The target is a cyclic nucleotide-binding domain-containing protein from Planctomycetota.

Target sequence: MKVELVRAELQRLLRQSPFRTFIITLKGGERAIIEHPENVAWDPRPGSSSDFYVLTGSLRLFSTFADVSSVAILSGGGDVPGEAIAE

Starting minibinder: SAKEIIERIINIVSGQIEETEQELEEAGGKSKELKKEIEISKQALELLRKMAKGEFTKKDEKKLKKLAKLADSVPPRKTGGLLPTAFAALLSQ

Co-folded model of the target and the binder:
Amino acid sequence: MKVELVRAELQRLLRQSPFRTFIITLKGGERAIIEHPENVAWDPRPGSSSDFYVLTGSLRLFSTFADVSSVAILSGGGDVPGEAIAE
Amino acid sequence: SAKEIIERIINIVSGQIEETEQELEEAGGKSKELKKEIEISKQALELLRKMAKGEFTKKDEKKLKKLAKLADSVPPRKTGGLLPTAFAALLSQ
Repeated sequence: MKVELVRAELQRLLRQSPFRTFIITLKGGERAIIEHPENVAWDPRPGSSSDFYVLTGSLRLFSTFADVSSVAILSGGGDVPGEAIAE
Repeated sequence: SAKEIIERIINIVSGQIEETEQELEEAGGKSKELKKEIEISKQALELLRKMAKGEFTKKDEKKLKKLAKLADSVPPRKTGGLLPTAFAALLSQ
């Protein structure tokens, strides 16, 4: 998945109201369940690295957007993969 | 290493603060939400720097937990993917 698309999708999901739990799946098969906007962080400055950090009660993961294979909404909208659309 | 990971997180938080300060300036200095986000993030950054130096105390841990609660009151809508307080939840256990 292109880095720009992953970043934009994560940004959109983190800003949704109400917040919907989503899952980041890495190319190695590792999955991160994101239940709160503060669980994911990256440097937003133009030209910064594509690194991001996931911090949950059970997971501390440092990765890059390039390693993301998919992002999917878990609750309610889990039937609409790839994009969360407000109704 | 743990120190190297913490230093990378410090760099991320520093970038988030800089971007949020630019957004506040573009808003004429008039956003309570951006001001609160900046303040919380700067305090978290100070605690992260203490952690990287091996100077993190139980008092600092209590302060980080308070920051995590304050961060819950700040909606992330203006900063997009900026998560200046994600590390405040690090010690929520």

Every structure here is predicted, and every binding outcome is computed from those structures rather than measured.

## Mutant 1

What does K42Q, which removes a positive charge from binder helix 2, do?

Result: The edit is predicted to be neutral, and the starting design remains the baseline. That design has no reliable placement on the target, and the binder's new Gln42 makes no consistent contact.

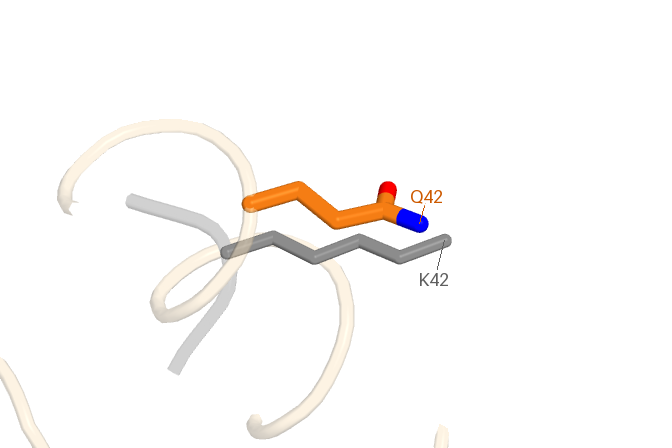
K42Q, with the old side chain in gray and the new one in orange; target residues, blue in close-ups, are too distant to appear. The close-ups each come from a single predicted structure, whose polar contacts are dashed; the text counts only contacts that most of the models share.

## Mutant 2

How does G15A+D72S, in binder helices 1 and 3, compare with the baseline?

Result: It scores below the baseline and is dropped. Alanine adds a methyl group and serine removes a charge, but neither design docks convincingly, so contacts cannot explain the difference.

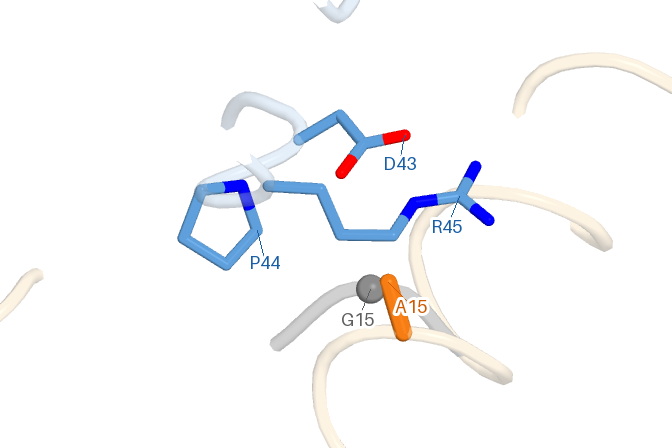
G15A beside target Asp43, Pro44 and Arg45.

## Mutant 3

E19M trades an acid for methionine in binder helix 1. What follows?

Result: Predicted affinity is higher, and E19M enters the baseline. The binder now takes a defined position, with Met19 against Pro44 and Arg45 in a target loop. A flexible, nonpolar side chain plausibly suits the proline ring and the hydrocarbon stem of the arginine.

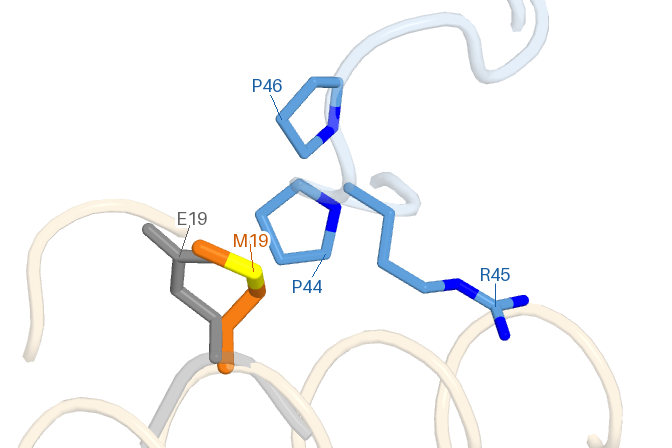
E19M with target Pro44, Arg45 and Pro46.

## Mutant 4

What happens when L91G removes a side chain from binder helix 4?

Result: The predicted effect is negative, so Leu91 stays. Leucine rests against Arg60 on a target strand, whereas glycine has no lasting contact. The binder shifts, bringing its Ile12 to target Asp43 and its Thr85 to target Ala41. These gains apparently cannot offset the lost packing or glycine's tendency to loosen a helix.

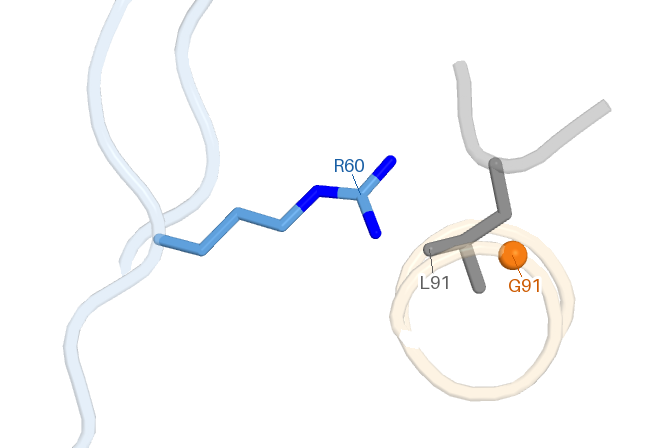
L91G and target Arg60.

## Mutant 5

How does the binder fare with Q16R+R77L, in helix 1 and a loop?

Result: Predicted affinity is far lower, and the pair is discarded. In the baseline, binder Gln16 lies against target Pro44, while binder Arg77 has no regular partner. The mutant cannot be placed reliably. A longer, charged residue at 16 may fit the target loop poorly, but neither edit is tested alone.

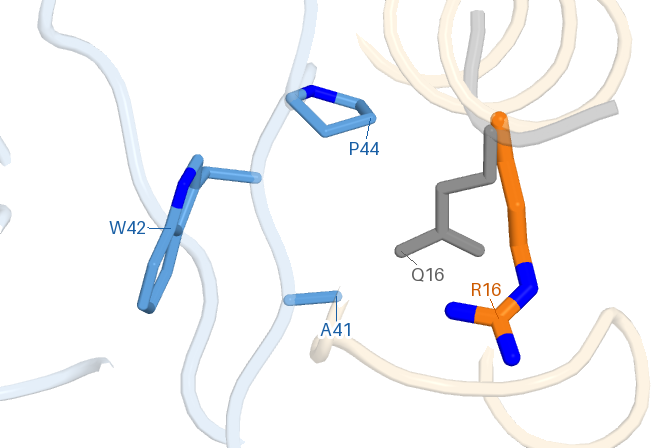
Q16R near target Ala41, Trp42 and Pro44.

## Mutant 6

E18M puts another methionine beside binder Met19. What is the effect?

Result: The edit is predicted to be strongly deleterious and is not kept. Binder Glu18 both lies along target Arg45 and forms a salt bridge with it; with Met18, the docking becomes uncertain. Methionine can offer packing but no negative charge, which suggests that the charge pairing matters here.

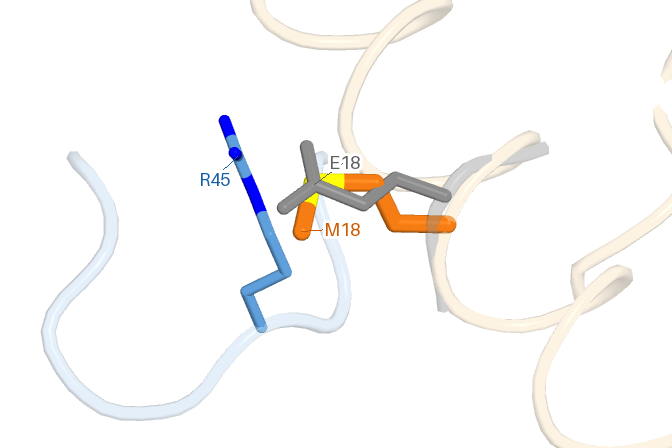
E18M with target Arg45.

## Mutant 7

What comes of D72Y, which places an aromatic ring in binder helix 3?

Result: Predicted affinity is about the same, and the baseline stands. Neither aspartate nor tyrosine holds a target contact at this position. Elsewhere, binder Gln16 gains a hydrogen bond to the backbone of target Trp42, and binder Lys78 meets target Arg15, without a clear benefit.

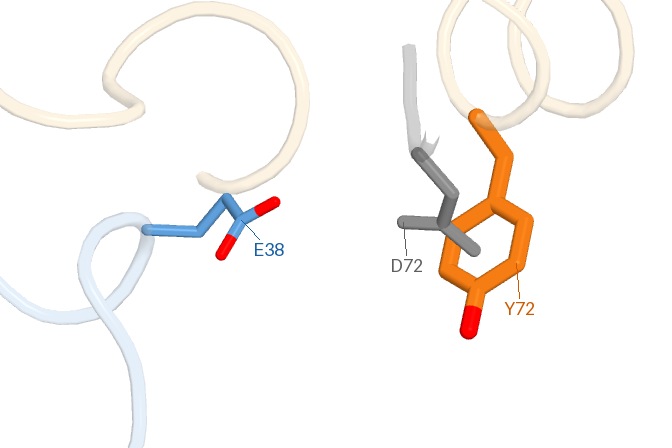
D72Y and target Glu38.

## Mutant 8

I9S replaces isoleucine with serine in binder helix 1. Where does it score?

Result: It scores far below the baseline, so Ile9 is retained. Isoleucine sits against Tyr53 and Phe62 on the target's strands, and the serine mutant has no dependable binding arrangement. A small, polar side chain probably cannot cover these aromatic rings as a branched hydrocarbon does.

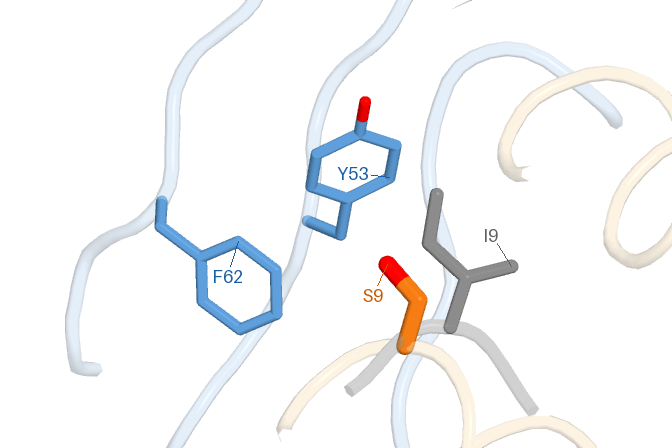
I9S beside target Tyr53 and Phe62.

## Mutant 9

What is the effect of G81R+L83H, both in binder helix 4?

Result: The pair is predicted to be neutral and is not carried forward. Binder Gly81 only grazes target Glu38, and Arg81 similarly brushes target Val40 and Ala41. His83 loses the contact that Leu83 makes with target Glu38.

As the binder shifts, its Ile12 leaves target Ala41 and Phe62 for Asp43, while its Lys78 and Ala89 reach target Pro37 and Leu55, respectively. Gains and losses may roughly cancel.

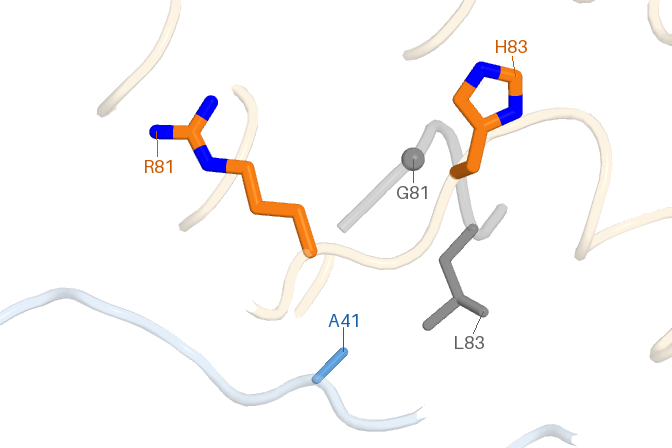
G81R+L83H with target Ala41, the old binder superimposed on the new pose.

## Mutant 10

I9E+L83Q makes positions in binder helices 1 and 4 more polar. How does it fare?

Result: The combination is computed to be highly unfavorable and is dropped. Binder Ile9 covers target Tyr53 and Phe62, and binder Leu83 meets target Glu38, but the mutant has no trustworthy placement. The loss agrees with I9S in suggesting a need for nonpolar packing at 9, although L83Q may contribute.

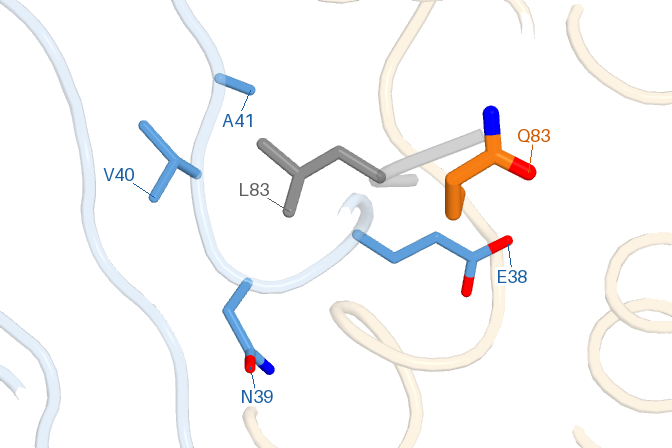
L83Q overlaid on the earlier design's pose, with target Glu38, Asn39, Val40 and Ala41.

## Mutant 11

What does G15N, which adds an amide side chain to binder helix 1, do?

Result: Predicted affinity is much lower, and Gly15 stays. The glycine skims target Asp43, Pro44 and Arg45; with asparagine, the binder's position is unresolved. There may be little room for a side chain where the helix passes this loop, a reading consistent with the earlier G15A+D72S.

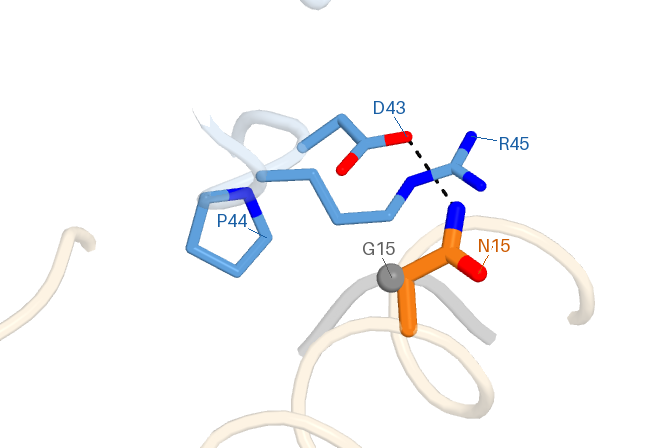
G15N next to target Asp43, Pro44 and Arg45.

## Mutant 12

How does E18Q+A71L, in binder helices 1 and 3, change the prediction?

Result: The predicted effect is negative, leaving the baseline unchanged. Binder Gln18 still lies along target Arg45, but a hydrogen bond replaces the salt bridge. Binder position 71 has no persistent contact before or after. New packing of binder Thr85 on target Glu38 and binder Ala89 on target Leu55 does not rescue the pair. Given E18M, the missing charge is a likely cause, though A71L cannot be excluded.

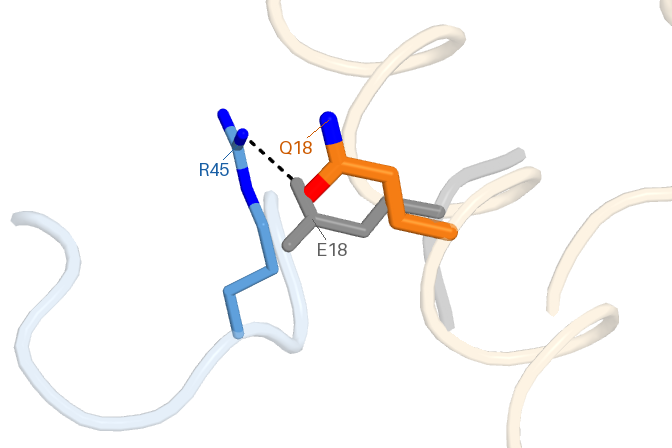
E18Q with target Arg45.

## Mutant 13

R8W+G81K brings tryptophan to binder helix 1 and lysine to helix 4. What follows?

Result: The mutant scores below the baseline and is set aside. Binder Arg8 forms a salt bridge with target Asp51 and leans on target Phe62, while binder Gly81 lightly touches target Glu38. After the edits, no convincing docking emerges. Losing the salt bridge is a plausible reason, especially as mutant 9 tolerates a positive residue at 81, but the edits are not separated.

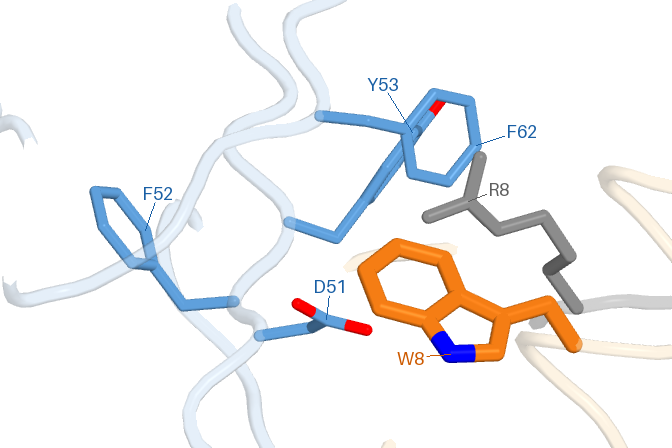
R8W among target Asp51, Phe52, Tyr53 and Phe62.

## Mutant 14

What happens with K36Q+T85F, in binder helices 2 and 4?

Result: Predicted affinity is far higher, and both edits join E19M in the baseline. Binder Thr85 hardly reaches target Glu38, whereas Phe85 settles against target Glu38, Ala41 and Tyr53. The binder shifts, and its Gln16 gains a hydrogen bond to the backbone of target Trp42.

Binder position 36 has no stable contact in either form. The ring probably fills space that threonine leaves open, although the gain can be assigned only to the pair.

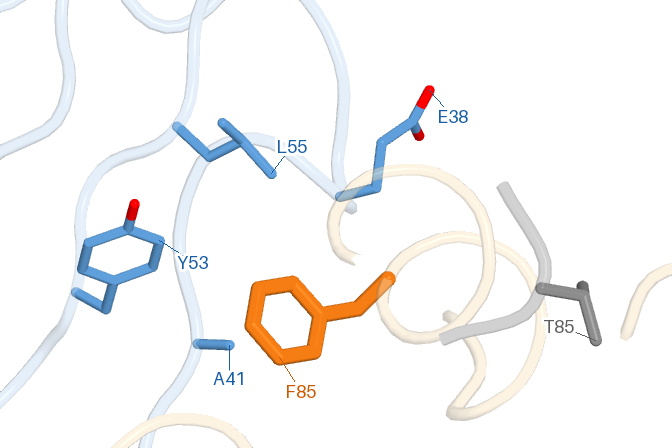
T85F with target Glu38, Ala41, Tyr53 and Leu55, the old binder superimposed on the new pose.

## Mutant 15

G81N adds an amide side chain to binder helix 4. What is the outcome?

Result: The edit is computed to be favorable and becomes part of the baseline. Gly81 has no consistent contact in the preceding design. Asn81 rests on target Pro37 and hydrogen-bonds to the backbones of target Pro37 and Val40. Its short amide seems to have suitable reach for these main-chain groups.

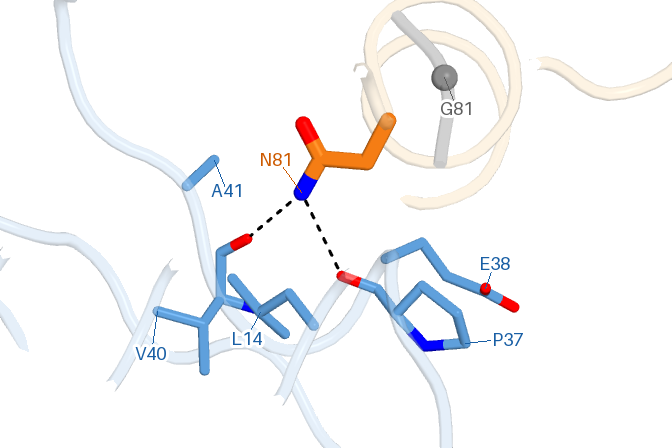
G81N with target Leu14, Pro37, Glu38, Val40 and Ala41.

## Mutant 16

How does N81M+A88F, which adds nonpolar surface to binder helix 4, compare?

Result: It scores far below the baseline and is not adopted. Binder Met81 still touches target Pro37 but loses the backbone hydrogen bonds. Binder Ala88 meets target Glu38; Phe88 keeps that contact and adds target Leu55 and Thr56, while binder Ser92 also reaches Leu55. The extra packing may fail to repay the lost hydrogen bonds, or the larger ring may itself fit poorly.

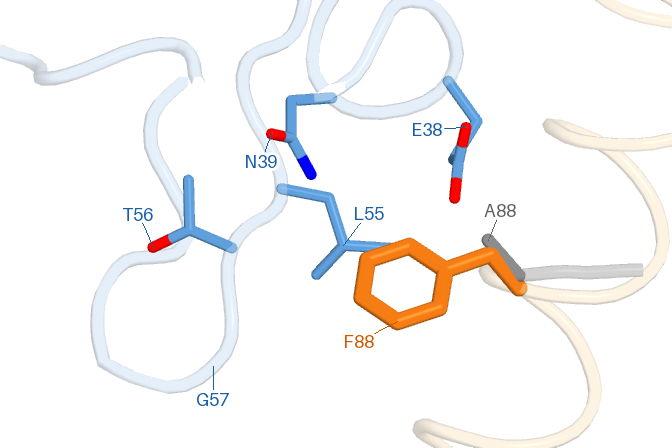
A88F near target Glu38, Asn39, Leu55, Thr56 and Gly57.

## Mutant 17

What does E18P+N81L, in binder helices 1 and 4, do?

Result: The pair is predicted to be strongly deleterious, and the baseline holds. The mutant lacks a reliable placement. Proline cannot reproduce binder Glu18's salt bridge to target Arg45 and may distort the helix, while leucine's side chain cannot make binder Asn81's hydrogen bonds to target Pro37 and Val40. Either edit or both could be responsible.

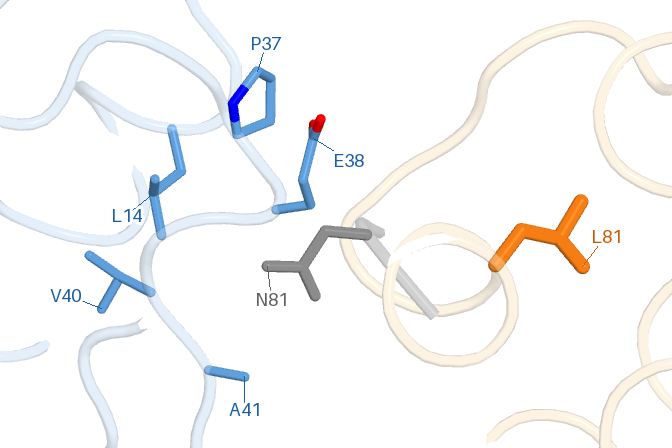
N81L overlaid on the earlier design's pose, with target Leu14, Pro37, Glu38, Val40 and Ala41.

## What the predictions favor

The best design is mutant 15, which carries E19M+K36Q+G81N+T85F and has far higher predicted affinity than the start.

Final sequence: SAKEIIERIINIVSGQIEMTEQELEEAGGKSKELKQEIEISKQALELLRKMAKGEFTKKDEKKLKKLAKLADSVPPRKTGNLLPFAFAALLSQ

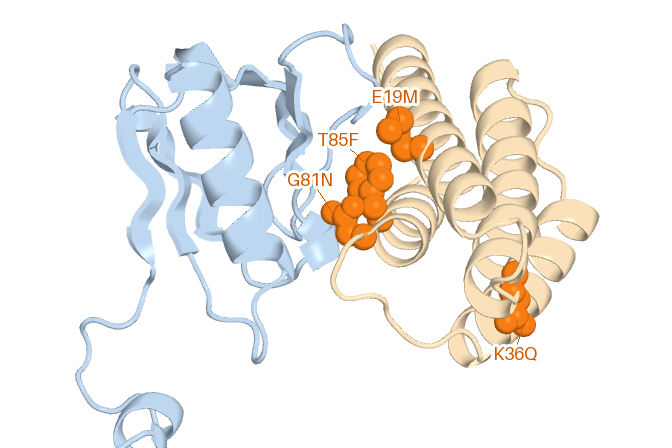
The final complex, with the target in pale blue, the binder in pale orange and side chains that differ from the start as orange spheres.

Binder helices 1 and 4 carry this confidently modelled interface. On helix 1, the predictions favor nonpolar side chains at 9, 12 and 19: Ile9 against target Tyr53, Ile12 against target Ala41, Trp42 and Phe62, and Met19 against target Pro44 and Arg45. Polar partners surround them. Binder Arg8 and Glu18 form salt bridges with target Asp51 and Arg45, respectively. Binder Asn11 hydrogen-bonds to target Asp43 and Arg45, and binder Gln16 to the backbone of target Trp42.

On helix 4, the favored pattern is a short amide at 81 for the backbone of target Pro37 and Val40 and, probably, an aromatic ring at 85 against target Glu38, Ala41 and Tyr53. The binder's compact Pro84 and Ala88 meet target Glu38, and its Ser92 makes a backbone hydrogen bond to target Arg60.

Single edits argue against serine at binder position 9, asparagine at 15, methionine at 18 and glycine at 91. Paired edits cast less certain doubt on replacing Arg8, Gln16 or Asn81, or enlarging Ala88. Overall, the predictions favor nonpolar packing that preserves the salt bridges, the backbone hydrogen bonds and the close approach at binder Gly15.